Researcher: The target is peptide methionine sulfoxide reductase MsrA: MTTHLPTGFETAIFGMGCFWGAERLLWQLEGVTSTAVGYAGGHTANPTYKDICYLDTGHAEVVQVVFNPAQITYQMLLKTFWESHNPTQGMRQGNDVGSQYRSMIMYTTETQRVEALASKDIYNEQLSAARYPAITTEIIAATEFFMAEEYHQRYLEKNPNGYCGIGGTGVSCPIASIHA

The starting nanobody, numbered sequentially along its chain, is: QVQLQESGGGLVQAGGSLTLSCAVSGLTFSILLMGWFRQAPGKEREFVAAIFWIGGGTYYTDSVKGRFTISRDNAKNTVFLQMNSLKPEDTAVYYCAALVRPYTFDGSSESDYDYWGQGTQVTVSS

Folding the sequences together gives this model.
Amino acid sequence: MTTHLPTGFETAIFGMGCFWGAERLLWQLEGVTSTAVGYAGGHTANPTYKDICYLDTGHAEVVQVVFNPAQITYQMLLKTFWESHNPTQGMRQGNDVGSQYRSMIMYTTETQRVEALASKDIYNEQLSAARYPAITTEIIAATEFFMAEEYHQRYLEKNPNGYCGIGGTGVSCPIASIHA
Amino acid sequence: QVQLQESGGGLVQAGGSLTLSCAVSGLTFSILLMGWFRQAPGKEREFVAAIFWIGGGTYYTDSVKGRFTISRDNAKNTVFLQMNSLKPEDTAVYYCAALVRPYTFDGSSESDYDYWGQGTQVTVSS
């Protein structure tokens, strides 16, 4: 396909703790066209970072990912998601405590819902065998995505020595993907 | 309400340049992609260029590649189309459009855009 046209895109939305580290992780994947960090999954409109920190907004820190399924599959994004953070920690991720850091998958298509749920079952089995607790990840239909403040976007590109609070369990997620 | 307002159109001689602007106001949703489309007299509206609001890249239809440049200023909620080496064939009403929450999308398809400006006339004389 010759085209320099903006076609063949799909979006995915993940919460896996501090969105600075999450965004860096995802923008490094070949086939990911765009990332943006923001807030979603709560009950307030137009939240700011201060609102997330100091008010009961219900929003998580999330990354919106634009990808081309012909170059990187949703299953490959799910594998990265599961392996890159601890999805068993409830309302925290590592040292980052609060509901804004909860593990979350927000599916944007029915296929994403099916694949996300199946991948959770697969990864639960692997974590159980490794003596981890059950997955606490919230898997829901995508809600409105509120873009975070500009200084948050690509933060670890702008600040290479900045904080990254995301780390995996060391447990592999054996989701197979098919490469073209 | 979300409103898109184009400006910068006008009459220009072939070989000249114009800069179109698109100011976005009333925003309650995150923008994913901004696009420029154009409609010449008697023709269907066609894709010209697009830019991701954060990260990503820029895209151009073949007939404008190398002559037109799309850019953005997120602080001003504004998208620009720099049009150089203008030709009479570029004569059209130019529309900006915003794509805000697509789950799958084709950014060259006008049907995937959620909000549209009123358009600005560009006329290129020989």
């Amino acid at each position: 396909m010759t085209t320099h046209l903006p076609t063949g895109f799909e979006t995915a939305i993940f919460g896996m703790g501090c969105f600075w580290g999450a965004e860096r992780l995802l923008w490094q994947l070949e086939g990911v066209t765009s990332t943006a960090v923001g807030y979603a999954g709560g009950h307030t409109a137009n939240p700011t970072y201060k609102d997330i920190c100091y008010l009961d907004t219900g929003h998580a820190e999330v990354v919106q990912v634009v990808f081309n399924p012909a170059q990187i599959t949703y299953q490959m994004l799910l594998k990265t998601f599961w392996e890159s953070h601890n999805p068993t920690q409830g309302m925290r991720q590592g040292n980052d405590v609060g509901s804004q850091y909860r593990s979350m998958i927000m599916y944007t298509t029915e296929t994403q819902r099916v694949e996300a749920l199946a991948s959770k079952d697969i990864y639960n089995e692997q974590l159980s065998a490794a003596r981890y607790p059950a997955i606490t990840t919230e898997i829901i239909a995508a809600t409105e995505f509120f873009m975070a403040e500009e200084y948050h976007q690509r933060y670890l590109e702008k600040n290479p020595n900045g904080y990254c609070g995301i780390g995996g369990t060391g447990v592999s997620c054996p989701i197979a993907s098919i490469h073209a | 309400q979300v409103q898109l307002q184009e400006s910068g159109g006008g009459l220009v001689q072939a070989g000249g340049s114009l800069t179109l602007s698109c100011a976005v106001s009333g925003l309650t949703f995150s923008i994913l992609l901004m696009g420029w489309f154009r409609q010449a007299p008697g023709k269907e509206r066609e894709f010209v260029a697009a830019i991701f609001w954060i990260g990503g890249g820029t895209y151009y239809t073949d007939s404008v590649k190398g002559r037109f440049t799309i850019s953005r200023d997120n602080a001003k909620n504004t998208v620009f189309l720099q049009m150089n080496s203008l030709k009479p064939e570029d004569t059209a009403v130019y529309y900006c459009a915003a794509l805000v929450r697509p789950y799958t999308f084709d950014g060259s398809s006008e049907s995937d855009y959620d909000y549209w400006g009123q358009g600005t006339q560009v006329t290129v004389s020989s």

Modeller: All structures and binding outcomes here are computed, not measured.

Researcher: The first step is F29V in CDR1 with G56L in CDR2. Neither original residue has a steady target contact. Is the prediction better, worse or a tie?

Modeller: Worse. V29 only grazes target M147 and E150, and L56 grazes target T33. Binder Y60 gains a backbone hydrogen bond to target H4, while binder S108 loses target L5. These contacts offer no clear explanation.

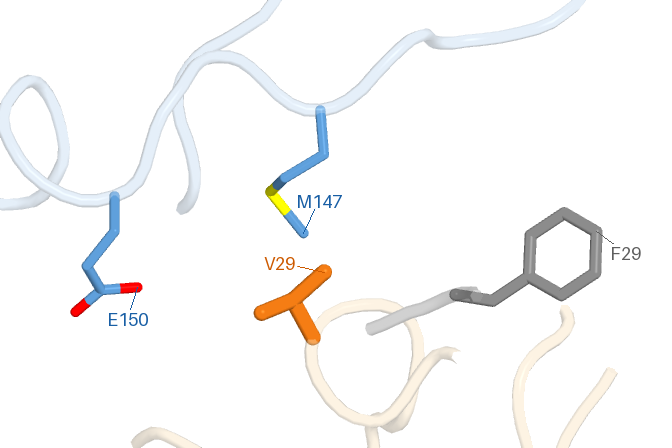
F29V near target M147 and E150, with the old binder laid onto the new pose; close-ups show old side chains gray, new ones orange and target residues blue. Here and below, any dashes link polar atoms that lie close in one sampled model; the description keeps to bonds found in a majority of the models.

Researcher: In CDR3, T104 rests on target E10, and F105 on target F9 and V66. What is the expected outcome of T104Y with F105L?

Modeller: Probably much diminished binding, with no reliable pose. Tyrosine may crowd the site, or leucine may cover the hydrophobic patch less well than a ring.

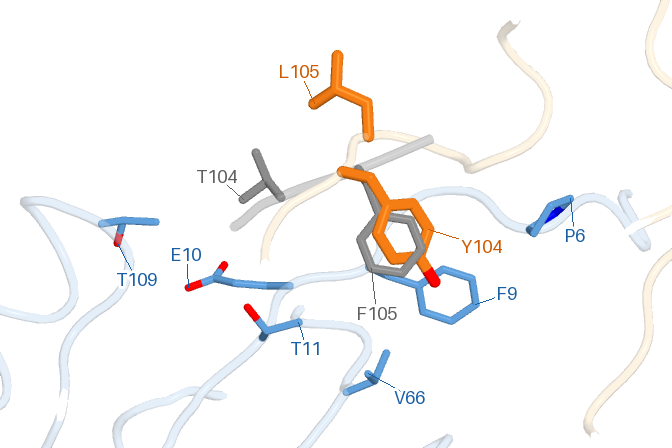
T104Y and F105L near target F9, E10 and V66, overlaid on the earlier pose.

Researcher: Suppose F29M and R101K are present. F29 has no lasting contact, and R101 in CDR3 lies against target E144. Is this predicted to be a poorer binder?

Modeller: Yes, a poorer one. Neither new residue holds a contact, and binder Y103 loses a hydrogen bond to target T11. Lysine keeps the charge but may not replace arginine's broad, flat tip.

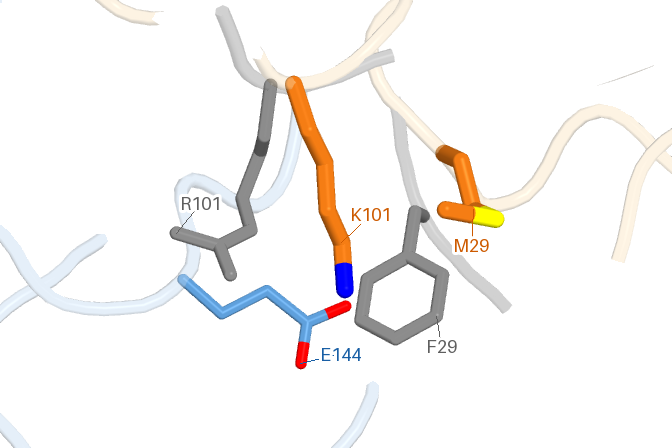
F29M and R101K, with target E144.

Researcher: F52 in CDR2 touches target F9 and T33, and F105 touches target F9 and V66. Does F52L with F105S leave predicted binding intact?

Modeller: No, it impairs it severely, and the pose becomes uncertain. Removing both rings from around target F9 probably dismantles a hydrophobic cluster.

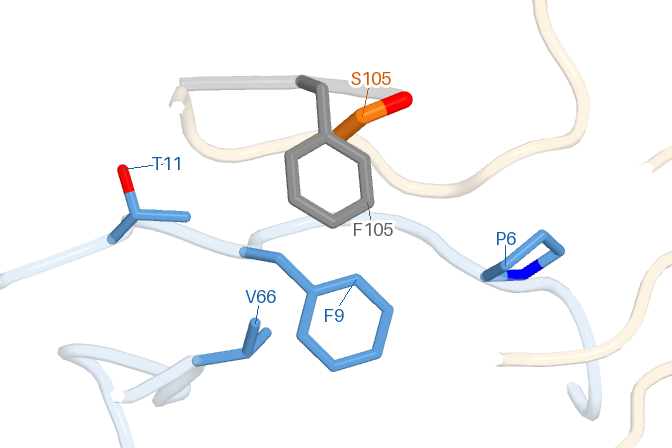
F105S near target F9 and V66, overlaid on the earlier pose.

Researcher: Next are T28H, at a CDR1 position without steady contact, and D106T, where the CDR3 aspartate touches target T7. How would you tag the prediction?

Modeller: Far worse, with no dependable placement. Branched, neutral threonine may suit this target loop less than aspartate, though the histidine could also contribute.

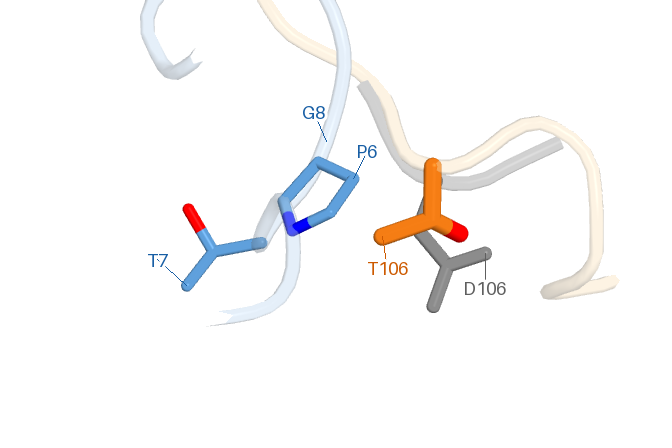
D106T beside target P6, T7 and G8.

Researcher: What is expected of F52Y with Y103K? F52 meets target F9 and T33. Y103 in CDR3 hydrogen-bonds through its backbone to target T11 and leans on target T108 and A142.

Modeller: Probably much weaker binding, without a trustworthy pose. An added hydroxyl or charge could be costly to bury, but the two effects cannot be separated.

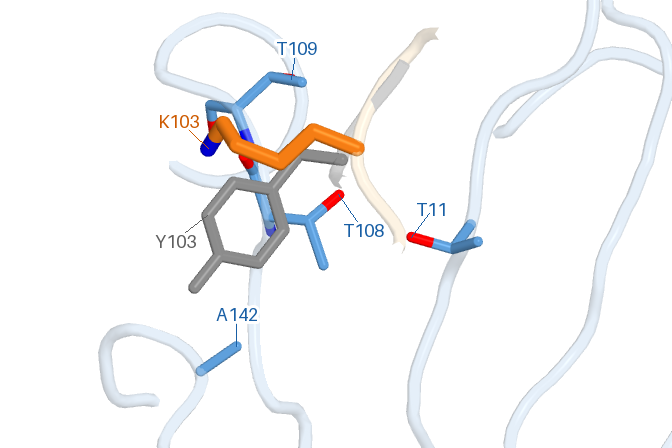
Y103K near target T11, T108 and A142, overlaid on the earlier pose.

Researcher: Suppose we have I31Y and T104V. I31 in CDR1 makes no steady contact, while T104 touches target E10. Does predicted binding suffer?

Modeller: Yes, greatly, and no convincing pose emerges. Valine has threonine's shape without its hydroxyl, so polarity may matter here, unless the bulky tyrosine is responsible.

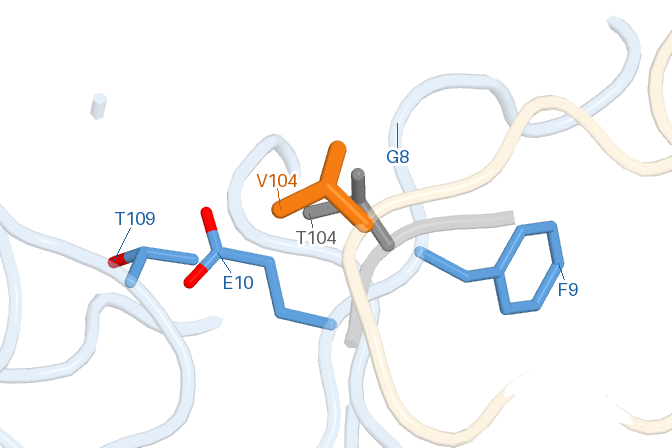
T104V near target F9, E10 and T109.

Researcher: T28 has no steady partner, and Y59 in CDR2 lies across target H4, L5, P6 and F9. Does predicted binding survive T28V with Y59W?

Modeller: No, it is badly impaired and the placement is unreliable. Tryptophan may be too large against the target's N-terminal loop.

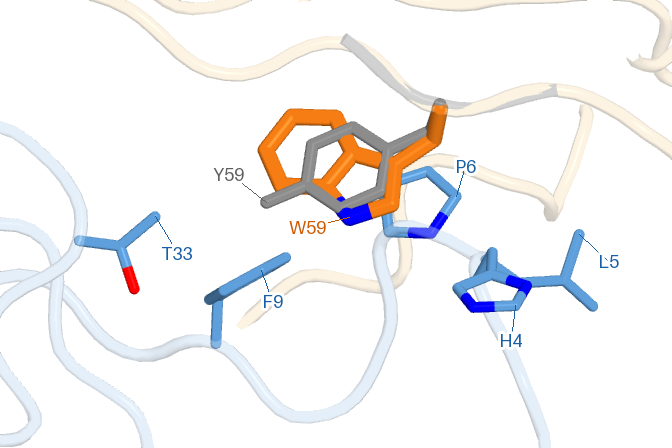
Y59W near target H4, L5, P6 and F9, overlaid on the earlier pose.

Researcher: Tag the prediction for I54M with S108N. I54 in CDR2 lacks a steady contact, and S108 in CDR3 touches target L5 and P6.

Modeller: Better, so this becomes the reference. M54 bonds through its backbone to target S34 and packs against target A36, M147 and Q153. N108 keeps only target P6, and binder D106 gains a hydrogen bond to the backbone of target G8. Flexible, unbranched methionine plausibly reaches a surface that isoleucine misses, although neither mutation is tested alone.

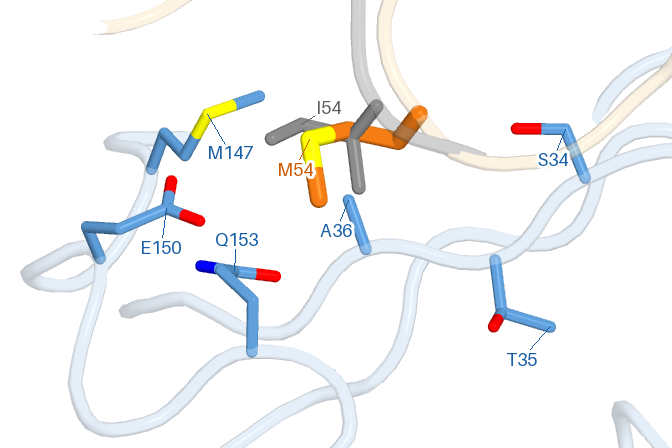
I54M among target S34, A36, M147 and Q153.

Researcher: G56 now pairs backbones with target T33, and F105 does so with target F9 while packing on target F9 and V66. What is expected of G56T with F105I?

Modeller: Probably a large loss of binding, with no credible pose. Both new side chains branch close to the backbone and might disturb those pairings.

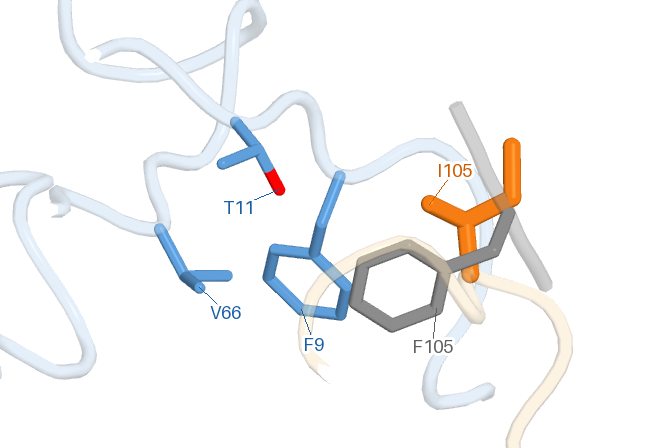
F105I near target F9, T11 and V66.

Researcher: Suppose F29L and Y103G are present. F29 still lacks a partner, while Y103 pairs backbones with target T11 and touches target T108 and A142. Is the predicted binder poorer?

Modeller: No, a better one, and the new reference. L29 makes no steady contact. G103 keeps the pairing and adds another hydrogen bond to target T11. Binder P102 reaches target T108, L32 shifts from target V66 to T11, and S30 loses its packing on target M147. Removing the ring may let the loops settle around the target strand.

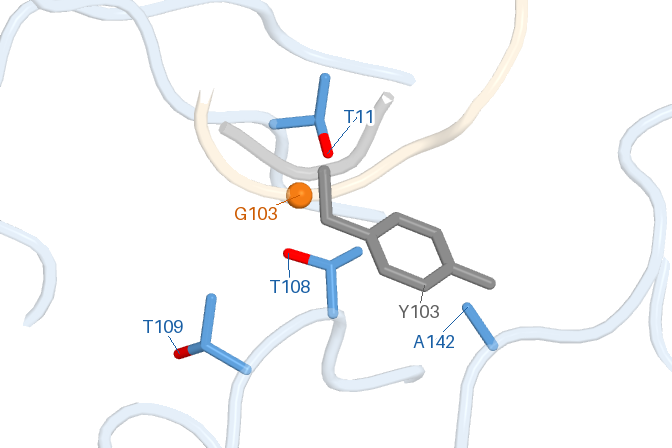
Y103G near target T11, T108 and A142.

Researcher: P102 in CDR3 touches target T108, and G103 bonds to target T11. Does P102H with G103F preserve predicted binding?

Modeller: No, it impairs it. H102 merely brushes target T11. F103 keeps the bonds and reaches target T108 and A142, but binder S30, L32 and M54 lose packing on target F145, T11 and A36, respectively. The ring, or the loss of rigid proline, may shift the binder.

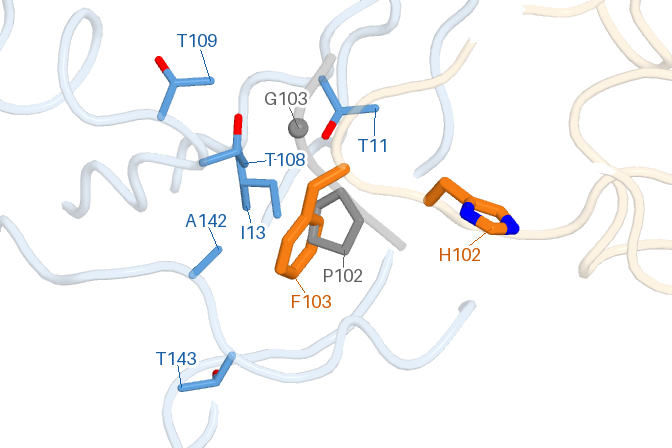
P102H and G103F near target T11, T108 and A142.

Researcher: How does the prediction rate T58Y with G103T? T58 in CDR2 has no steady contact, and G103 holds target T11.

Modeller: Far worse. Y58 finds no partner and T103 retains the bonds. Binder S30, L32 and M54 lose the same packing as in the previous step, despite gains such as L32 on target V66. Even a modest side chain at 103 may alter the seating.

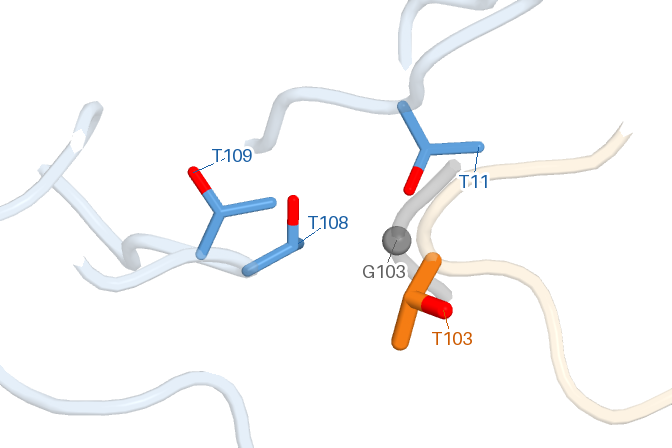
G103T near target T11, T108 and T109.

Researcher: T28 now skims target N46, E144 and F146, and G107 in CDR3 pairs backbones with target P6. What is expected of T28A with G107L?

Modeller: Probably improved binding, and both join the reference. A28 only skims target E144. L107 trades the hydrogen bond for packing on target P6 and F9. Binder N108 moves from target P6 to L5, and framework F47 loses target P6. Covering those nonpolar rings with leucine likely outweighs the losses.

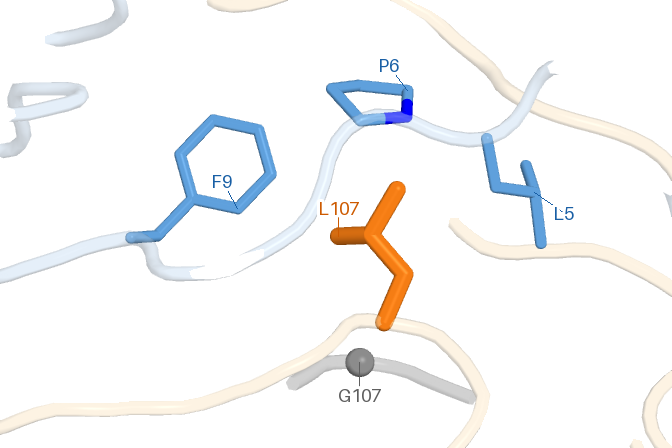
G107L beside target L5, P6 and F9.

Researcher: Suppose Y59E and T104K are present, replacing residues that touch target L5 and P6, and target E10, respectively. Is weaker binding predicted?

Modeller: Yes, weaker. K104 touches target E10 and T109, but E59 hardly reaches target L5, and binder L107 loses target P6. Glutamate probably suits this nonpolar stretch poorly, and any attraction from lysine does not compensate.

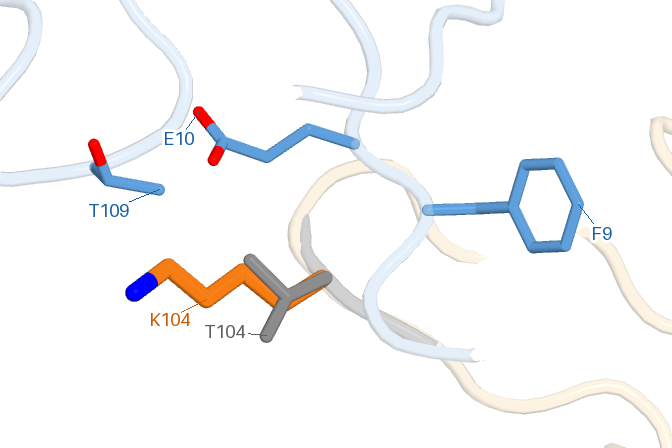
T104K near target F9, E10 and T109.

Researcher: G103 bonds to target T11, and L107 covers target P6 and F9. Does G103Y with L107S leave predicted binding intact?

Modeller: No, it impairs it greatly. Y103 reaches target T108 but loses one bond to T11. S107 hydrogen-bonds to target P6 without the packing. Among other shifts, binder L32 leaves target T11 and Q64 for V66. Polar contacts seem a poor substitute for leucine, though the tyrosine may share the blame.

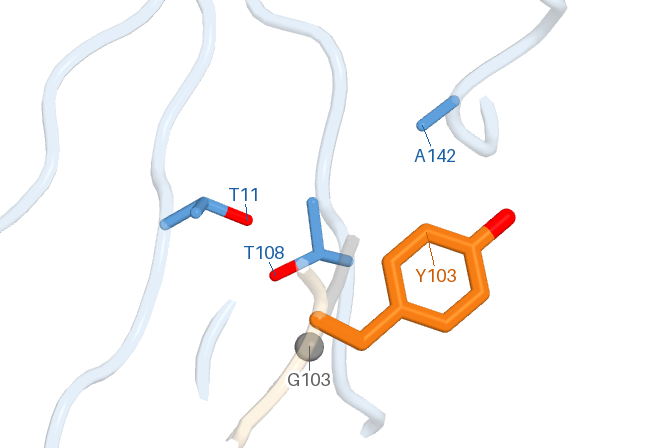
G103Y near target T11, T108 and A142.

Researcher: S30 in CDR1 hydrogen-bonds to the backbones of target F145 and M147, and T104 touches target E10. Tag the prediction for S30V with T104W.

Modeller: Far worse. V30 packs against both target residues but has no hydroxyl to bond with, and W104 leaves target E10 for G8. Both sites appear to prefer small polar side chains.

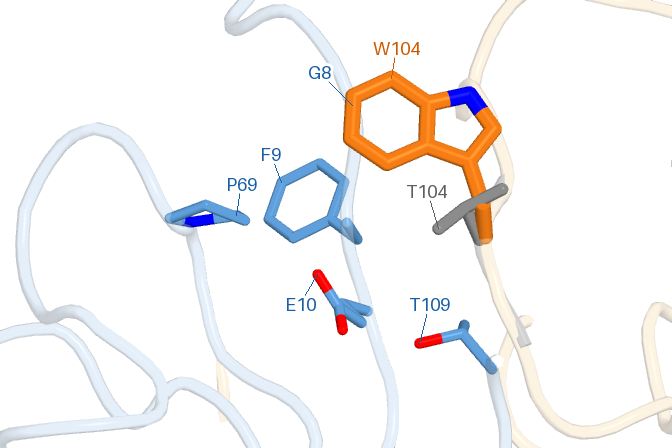
T104W near target G8, F9 and E10.

Researcher: M54 bonds to target S34 and touches target A36, M147 and Q153, while G103 bonds to target T11. What is expected of M54A with G103S?

Modeller: Probably diminished binding. The backbone bonds persist, but A54 loses methionine's packing, presumably being too short. Binder L32 again moves from target T11 to V66.

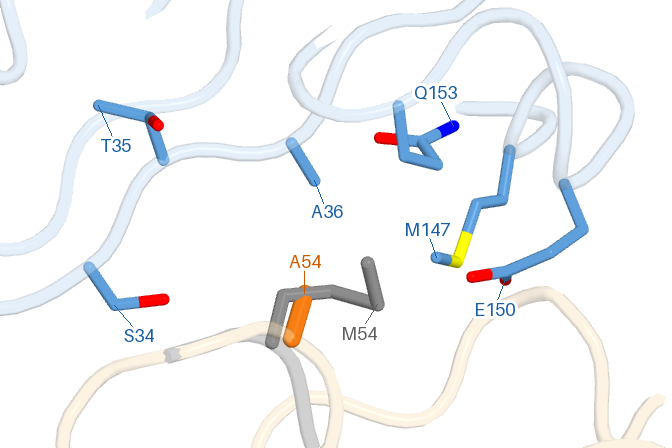
M54A near target S34, A36, M147 and Q153.

Researcher: Which design is best overall?

Modeller: The one carrying T28A, F29L, I54M, Y103G, G107L and S108N. It has a confidently modelled interface and is predicted to bind far better than the start: QVQLQESGGGLVQAGGSLTLSCAVSGLALSILLMGWFRQAPGKEREFVAAIFWMGGGTYYTDSVKGRFTISRDNAKNTVFLQMNSLKPEDTAVYYCAALVRPGTFDLNSESDYDYWGQGTQVTVSS

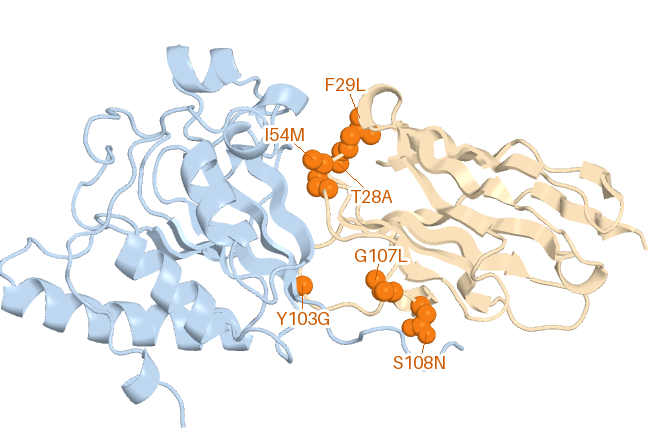
The final complex, with the target pale blue, the binder pale orange and side chains that differ from the start as orange spheres.

Researcher: What does this target want from a binder?

Modeller: The predictions favor hydrophobic cover around target F9, from binder F52, F105 and L107, with Y59 on target L5 and P6. They also favor backbone pairing, from binder G103 to target T11, F105 to target F9 and G56 to target T33. Position 54 suits a long, flexible side chain reaching target A36, M147 and Q153. Small polar residues suit positions 30, 104 and 106, where serine, threonine and aspartate meet the target's F145 and M147 backbones, E10 and G8, respectively.

They argue against replacing the aromatics at 52, 59 and 105, adding bulk at 104, or stripping the hydroxyl from 30. They also disfavor a side chain at 103: every replacement of that glycine accompanies a worse prediction and the loss of binder L32's contact with target T11. Because mutations come in pairs, each single-position preference remains an inference.